Mutations in a minibinder against a Pseudoalteromonas protein

The target was the integron-associated effector binding protein domain-containing protein from Pseudoalteromonas.

Target sequence: MVIYRGFNALIDSTTLENPFIKTPREPLHTKFEVHSFADEWFEENLGIKARSQCIFCTPDLHEAHKYSIGFQNGCVAEIHPIGDYHIIFSENVIDFNNHSPEFDNSPETIKAWLSTQNYQIISDINDIPDGFKGELMMYCISYSVKVLRTNA

Starting minibinder: MLRNYDPDSDEDVRAFNEEVVRQGEDNPELLAALNRATEDFFRERGLDYEAIQRDPKYDQDSEDLMDLFRYILINKREEFFELLAQQ

Predicted structure:
């Protein structure tokens, strides 16, 4: 199983740290309530602040490329976690943020929705279902990088 | 015949994104327009485009991806529809 991640700039290192372990991600345009309550639900139910402390990636190269293609210096890379890791995903959710505008300001609505999506947590990349193309939320300290394609 | 993508529809914005990415791989003029639109998007929001390329919080973050393509549908619609129609 291969995992991909799109980058806005060229990567000249073979190893990167997960920056969100020490400095949790803050939402840019997602409503704070949606981000915060989803993060809370993931921590309460799966043990990880998936929205704020994971890096986002995908087992589908084309999906990863969508995030890099707009940047002249962007690239797509194969990545692999180093050391202990966990991956959270749902076979029913391609990208959590696609649903963010659909939630009103009712935090109970987002937690109820999350509880029906069958989110899973795994510790072995080979347990990702064959043909899954959606968002992976990977908790790791660092990961290896092999650049496959650059936009420049 | 182009689909009339609605910028207020996340489905339409995602479908537009798919079509632009699909054609951009083999269409240098469309890719160049996309690169300019990406730069304009960040600058119009008052952000330092060069810093955004180096800041890992923007890497593979769908918040910006959806907003970028919505911005294009609103602010660059004619340009992109002409480029897509040439196919």
């Amino acid at each position: 199983m291969v995992i991909y991640r799109g980058f806005n700039a060229l990567i000249d290192s073979t190893t990167l740290e997960n920056p969100f372990i020490k400095t949790p991600r803050e939402p840019l345009h997602t409503k704070f309530e949606v981000h915060s309550f989803a993060d809370e639900w993931f921590e309460e139910n799966l043990g990880i602040k998936a929205r704020s402390q994971c890096i986002f990636c995908t087992p589908d190269l084309h999906e990863a490329h969508k995030y890099s293609i707009g940047f002249q210096n962007g690239c797509v890379a194969e990545i692999h976690p180093i050391g202990d890791y966990h991956i959270i995903f749902s076979e029913n959710v391609i990208d959590f943020n696609n649903h963010s505008p659909e939630f009103d300001n009712s935090p109970e609505t987002i937690k109820a929705w999350l509880s029906t999506q069958n989110y899973q947590i795994i510790s072995d990349i080979n347990d990702i279902p064959d043909g899954f193309k959606g968002e992976l939320m990977m908790y790791c300290i660092s990961y290896s990088v092999k650049v496959l394609r650059t936009n420049a | 015949m182009l689909r009339n993508y609605d910028p207020d529809s996340d489905e339409d914005v995602r479908a537009f994104n798919e079509e632009v990415v699909r054609q951009g791989e083999d269409n240098p003029e469309l890719l160049a327009a996309l690169n300019r639109a990406t730069e304009d998007f960040f600058r119009e929001r008052g952000l330092d485009y060069e810093a955004i390329q180096r800041d890992p919080k923007y890497d593979q973050d769908s918040e910006d991806l959806m907003d970028l393509f919505r911005y294009i549908l609103i602010n660059k619609r004619e340009e992109f529809f002409e480029l897509l129609a040439q196919q």

All structures and binding effects described here were computed, and none was measured.

The first variant changed Q to E at position 53, in the binder's third helix, and K to R at position 57, in the following loop. Q53 had rested on target F71, and K57 on target F20. Predicted binding was improved, and this variant became the reference. E53 hydrogen-bonded to target N73, while R57 kept F20 and also reached target L28. Either gain could have helped.

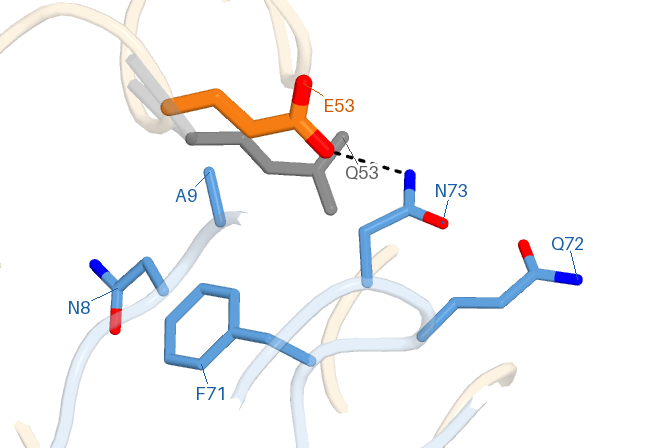
Q to E at position 53 near target F71, Q72 and N73, with the old side chain gray, the new one orange and target residues blue. Throughout, dashed lines are the polar contacts of just the one model drawn; some don't hold up in repeat predictions, and the text doesn't count them.

In the binder's first helix, E to H at position 18 was paired with V to I at position 21. E18 had a hydrogen bond to target H62 and a salt bridge to K66, while V21 lay against target H62, K66 and I69. Predicted affinity decreased sharply, and both mutations were dropped. The binder could not be placed reliably, so lost charge pairing and crowding by isoleucine were only possible explanations.

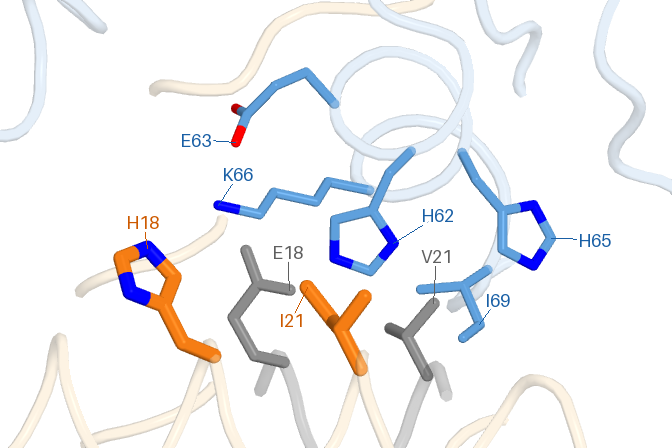
E to H at position 18 and V to I at position 21, beside target H62, K66 and I69.

Next came E to D at position 53 and D to S at position 64, in the fourth helix. The original side chains had hydrogen-bonded to target N73 and H29, respectively. The pair was predicted to destabilize the complex greatly and was not kept. Both replacements only grazed the target, suggesting that one or both were too short to hold their partners.

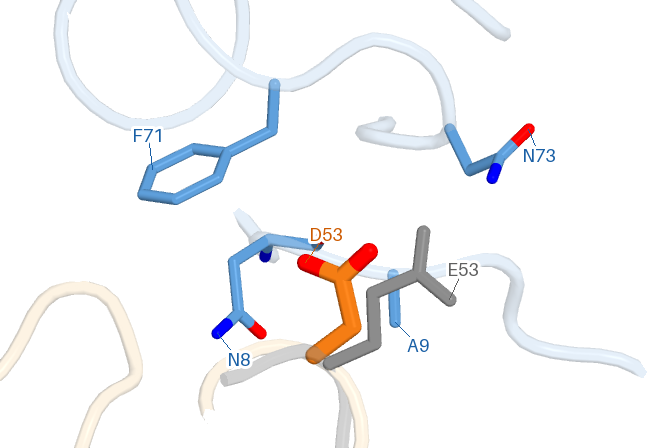
E to D at position 53, near target N8, F71 and N73.

Another variant combined L to N at position 31, in the second helix, with Q to S at position 60, in the loop before the fourth. L31 had touched target I69. Q60 had bonded to target G6 and lain against R5, F56, C57 and Y67. This variant was far inferior by the score, and the reference stood. N31 had no stable partner and S60 merely brushed target Y67 and F71, so small polar residues probably left too much surface uncovered.

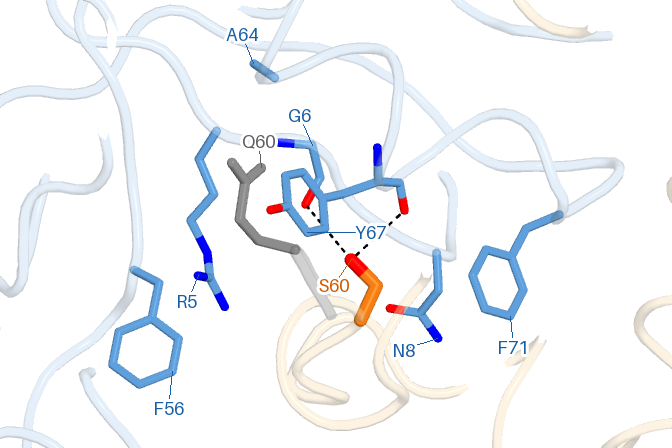
Q to S at position 60, with target R5, G6, F56, Y67 and F71.

E to L at position 53 and R to E at position 57 replaced the residues that met target N73 and target F20 and L28, respectively. Predicted binding was essentially unchanged, and neither was adopted. L53 settled on target F71 and Q72, and E57 on P19. The new packing may have offset the lost contacts.

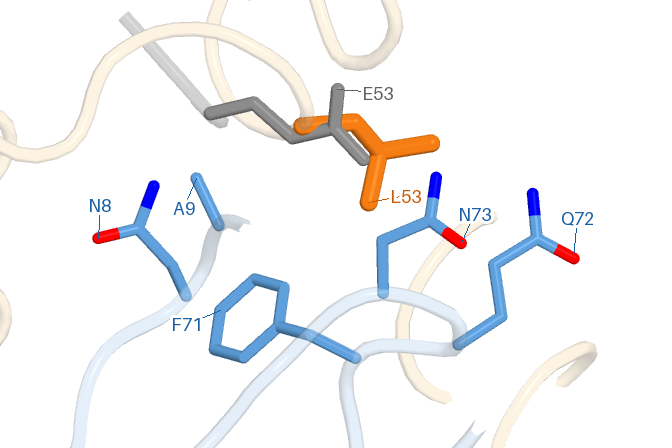
E to L at position 53, beside target F71, Q72 and N73.

N to Q at position 35, in the second helix, came with L to E at position 47, in the next loop. N35 had bonded to the backbone of target I69 and G70 and touched Q72, whereas L47 had no lasting contact. Predicted affinity increased, making this the new reference. Q35 kept the I69 bond and lay along target G70, F71 and Q72, while E47 made no steady contact. Glutamine's extra reach was a plausible cause, though its effect was not isolated. Binder I52 and D55 also gained backbone bonds to target N8, and R57 left F20 and L28.

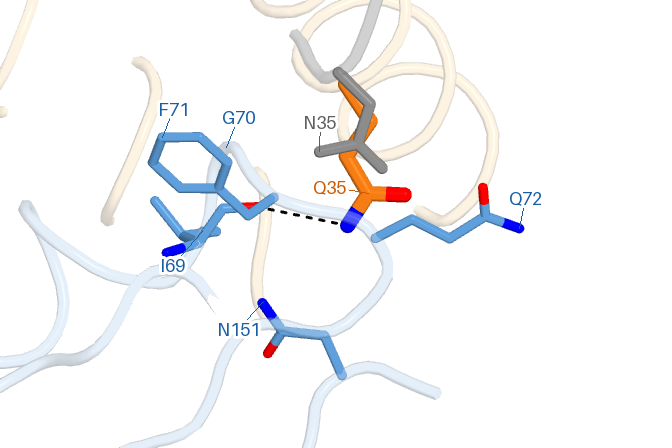
N to Q at position 35, along target I69, G70, F71 and Q72.

R to I at position 14 altered a first-helix residue that had only skimmed target N98. The variant was about equal by the score, so arginine stayed. I14 packed against N98, but that small contact with a polar side chain apparently offered little.

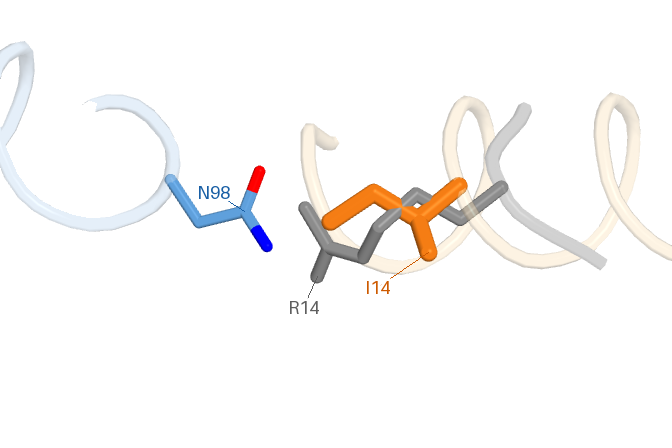
R to I at position 14, next to target N98.

E to D at position 53 was then tried alone, with E53 now resting against target N73. Predicted affinity held roughly steady, and glutamate was retained. D53 hydrogen-bonded to both the side chain and the backbone of N73. This tolerance pointed to serine at binder position 64 as the likelier cause of the earlier paired loss, although the reference had since changed.

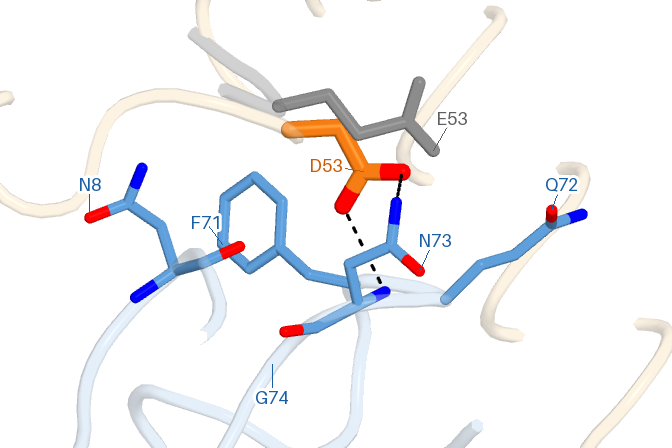
E to D at position 53, near target Q72, N73 and G74.

I to Q at position 52, in the third helix, accompanied S to Y at position 62, in the fourth. I52 had packed on target F71 and bonded through its backbone to N8, and S62 had bonded to target D95. Predicted binding was greatly reduced, and the pair was discarded. Q52 kept the backbone bond but lost F71, while Y62 found no stable partner. Lost hydrophobic packing, a ring too large for the serine's site, or both could have been responsible.

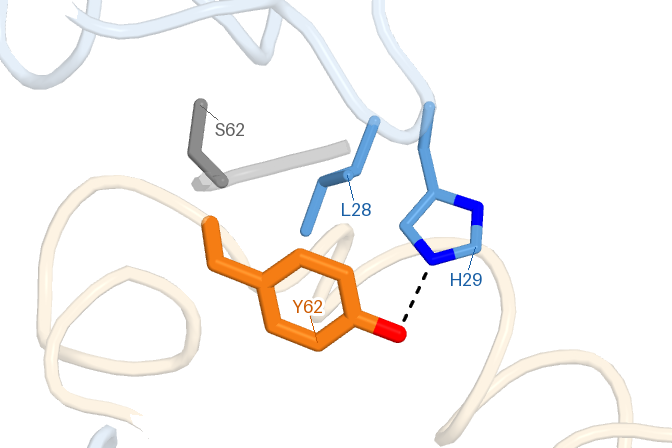
S to Y at position 62 with target L28 and H29, the old binder overlaid on the new pose.

D to Q at position 67 lengthened a fourth-helix residue that had scarcely met target H29. It was predicted to leave the complex about as stable and was not carried forward. Q67 did reach H29, but this seemingly peripheral contact brought no clear benefit.

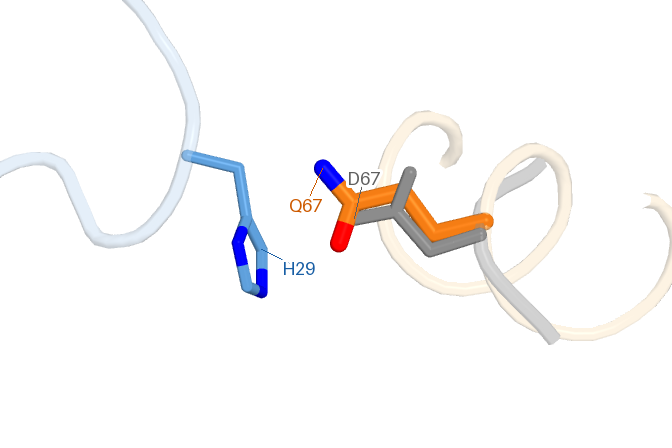
D to Q at position 67, beside target H29.

In the third helix, E to Q at position 53 was combined with R to Q at position 54. E53 had leaned on target N73, and R54 had only brushed target A9. The variant was inferior by the score and was set aside. Q53 touched target F71 and bonded to the N73 backbone, while Q54 stayed marginal. These contacts did not explain the decline.

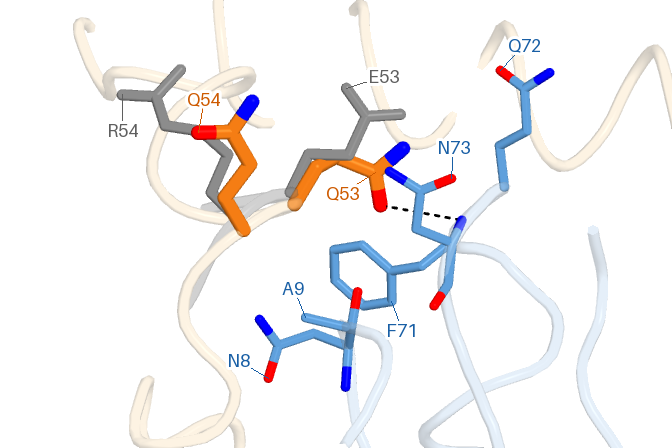
E to Q at position 53 and R to Q at position 54, near target A9, F71 and N73.

V to S at position 21 and L to E at position 34 changed the first and second helices. V21 had covered target H62, K66 and I69, and L34 had covered I69 and G70. Predicted affinity decreased steeply, leaving the reference in place. S21 retained only K66, and E34 only I69. Polar groups probably suited the hydrophobic patch around I69 poorly.

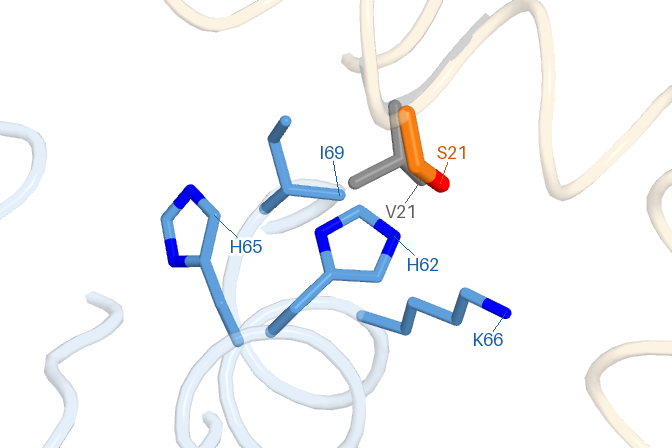
V to S at position 21, facing target H62, K66 and I69.

Y to N at position 58, in the loop after the third helix, was tested with S to N at position 62. Y58 had packed on target N8, and S62 had bonded to target D95. Together they were predicted to destabilize the complex severely, and neither was kept. N58 hardly reached the target, while N62 bonded to target Y67 and N98 instead. Those bonds apparently could not make up for losing the ring, the serine, or both.

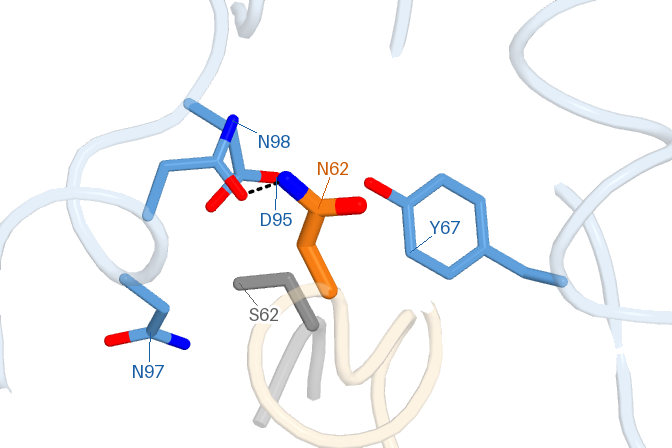
S to N at position 62, among target Y67, D95, N97 and N98.

Q to M at position 60 replaced a loop residue that, in this reference, bonded to the backbone of target Y67 and packed on Y67 and F71. The mutation was predicted to stabilize the complex, and the variant became the reference. M60 gave up the bond but stayed against both rings, where a flexible nonpolar chain was probably easier to bury than an amide. Elsewhere, binder R14 gained a salt bridge to target D95, while S62 lost its hydrogen bond to D95.

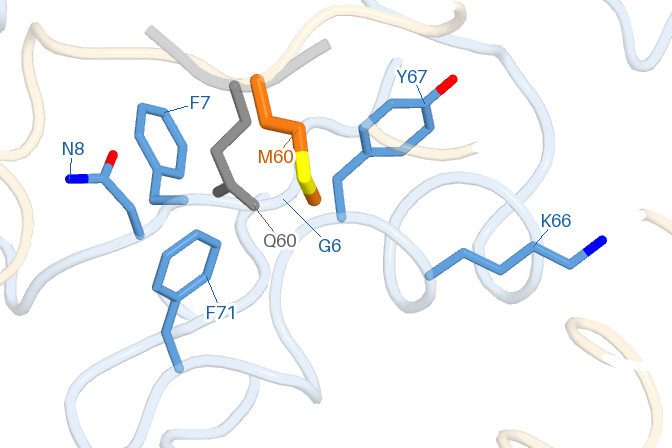
Q to M at position 60, beside target Y67 and F71.

M to A at position 66 trimmed a fourth-helix side chain that had lain on target N97. Predicted binding was about the same, and methionine remained. A66 nearly lost touch with N97, suggesting that this packing contributed little.

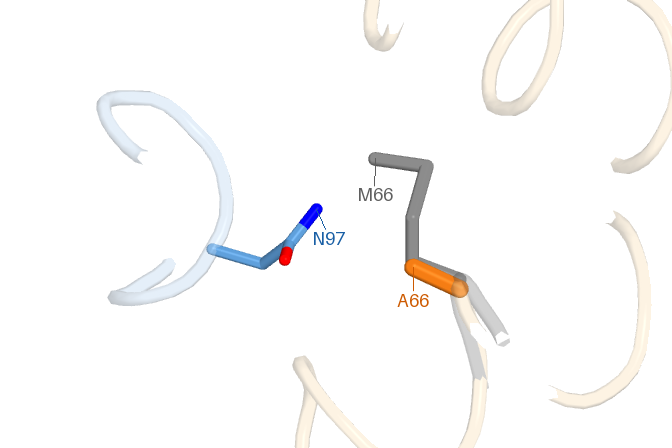
M to A at position 66, next to target N97.

P to L at position 56 altered a loop residue seated on target A9 and I11. Predicted affinity decreased, so proline stayed. L56 additionally touched target F7 and L10, but binder I52 lost its packing on target N8, and D61 lost target F56. Proline's rigidity may have held the loop in a better shape.

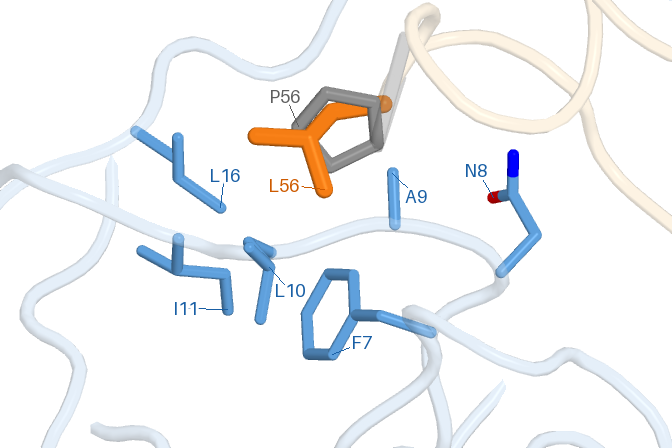
P to L at position 56, along target F7, A9, L10 and I11.

F to W at position 42, in the second helix, was joined by L to Y at position 65, in the fourth. F42 had met target F71, and L65 target K66 and Y67. By the score this variant was greatly inferior, and it was dropped. Both new rings kept those partners, and Y65 added a bond to the K66 backbone. However, binder R14 and E25 lost salt bridges to target D95 and R149, so the added bulk may have shifted the binder.

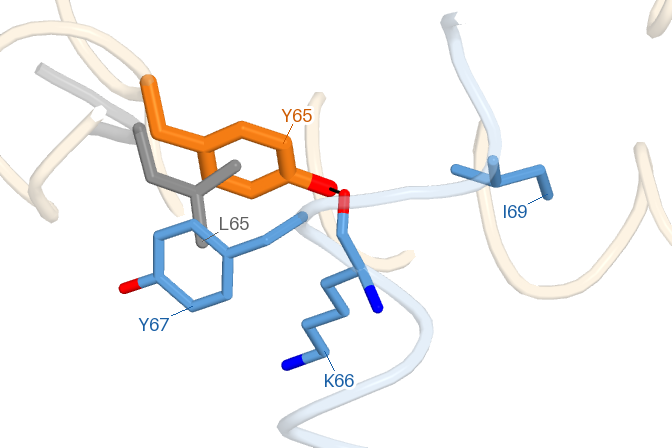
L to Y at position 65, near target K66, Y67 and I69.

D to T at position 61 changed a loop residue touching target F56. Predicted binding was effectively unchanged, and the reference stood. T61 made the same contact, which apparently did not require a negative charge.

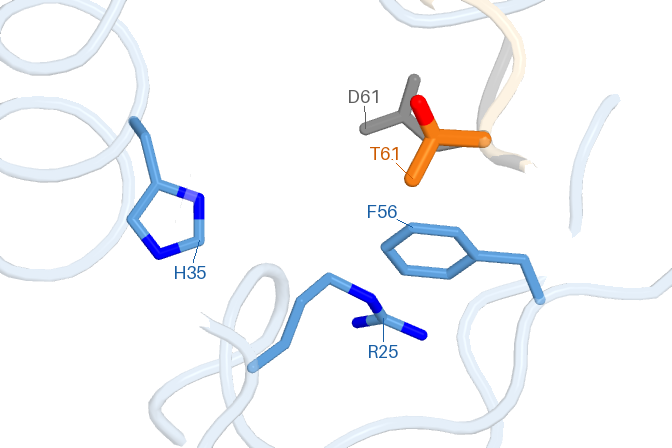
D to T at position 61, with target R25, H35 and F56.

D to E at position 55, in the loop, came with S to D at position 62. D55 had a backbone bond to target N8, while S62 touched target D95 and bonded through its backbone to N97. Predicted binding was reduced, and the pair was not adopted. E55 preserved its bond. D62 bonded to the target backbone from F96 to N98 but sat close to the acidic D95 and E135, where repulsion may have outweighed the gain.

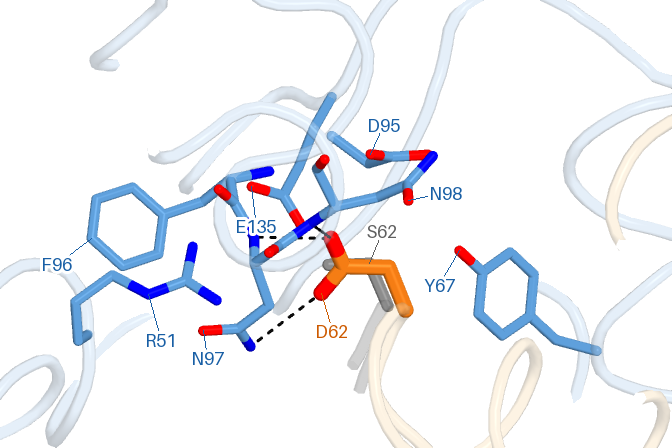
S to D at position 62, near target D95, N97 and E135.

The best design overall was the variant that introduced M60, and it also carried Q35, E47, E53 and R57. It was far superior to the start by the score, with a confidently predicted interface.

Final minibinder: MLRNYDPDSDEDVRAFNEEVVRQGEDNPELLAALQRATEDFFRERGEDYEAIERDPRYDMDSEDLMDLFRYILINKREEFFELLAQQ

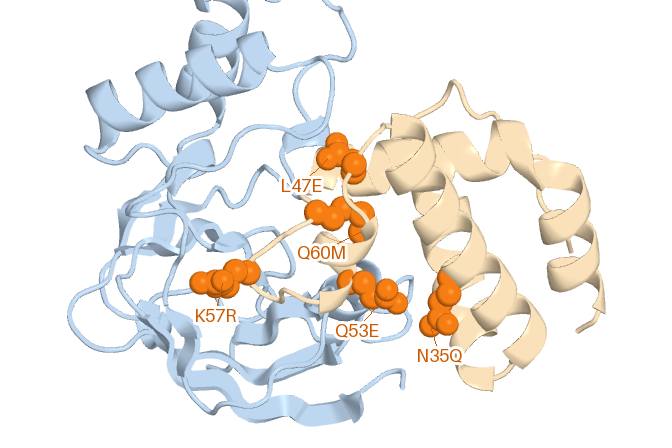
The final complex, with the target pale blue, the binder pale orange and side chains differing from the start as orange spheres.

The predictions favored nonpolar cover for the target stretch from K66 to F71. Binder V21, L31 and L34 gathered around I69, while F42, Y49, I52 and M60 met F71, and M60 and L65 met Y67. Binder Q35 and T38 supplied hydrogen bonds to the backbone of the same stretch. Methionine at position 60 was the only improvement traced to a single mutation.

Around this core, the favored design paired binder E18, E25, R14 and D59 with target K66, R149, D95 and R25, respectively. It kept a rigid proline at 56, tyrosine at 58, aspartate at 64 and a small, neutral serine at 62. Binder positions 14, 53, 61, 66 and 67 each tolerated a substitution without benefit.

The predictions argued against small polar or charged residues in the hydrophobic core, larger rings at 42 and 65 together, and a bulkier or acidic residue at 62. These cautions came from paired mutations, so individual blame remained uncertain. Extra contacts alone did not reliably improve predicted binding.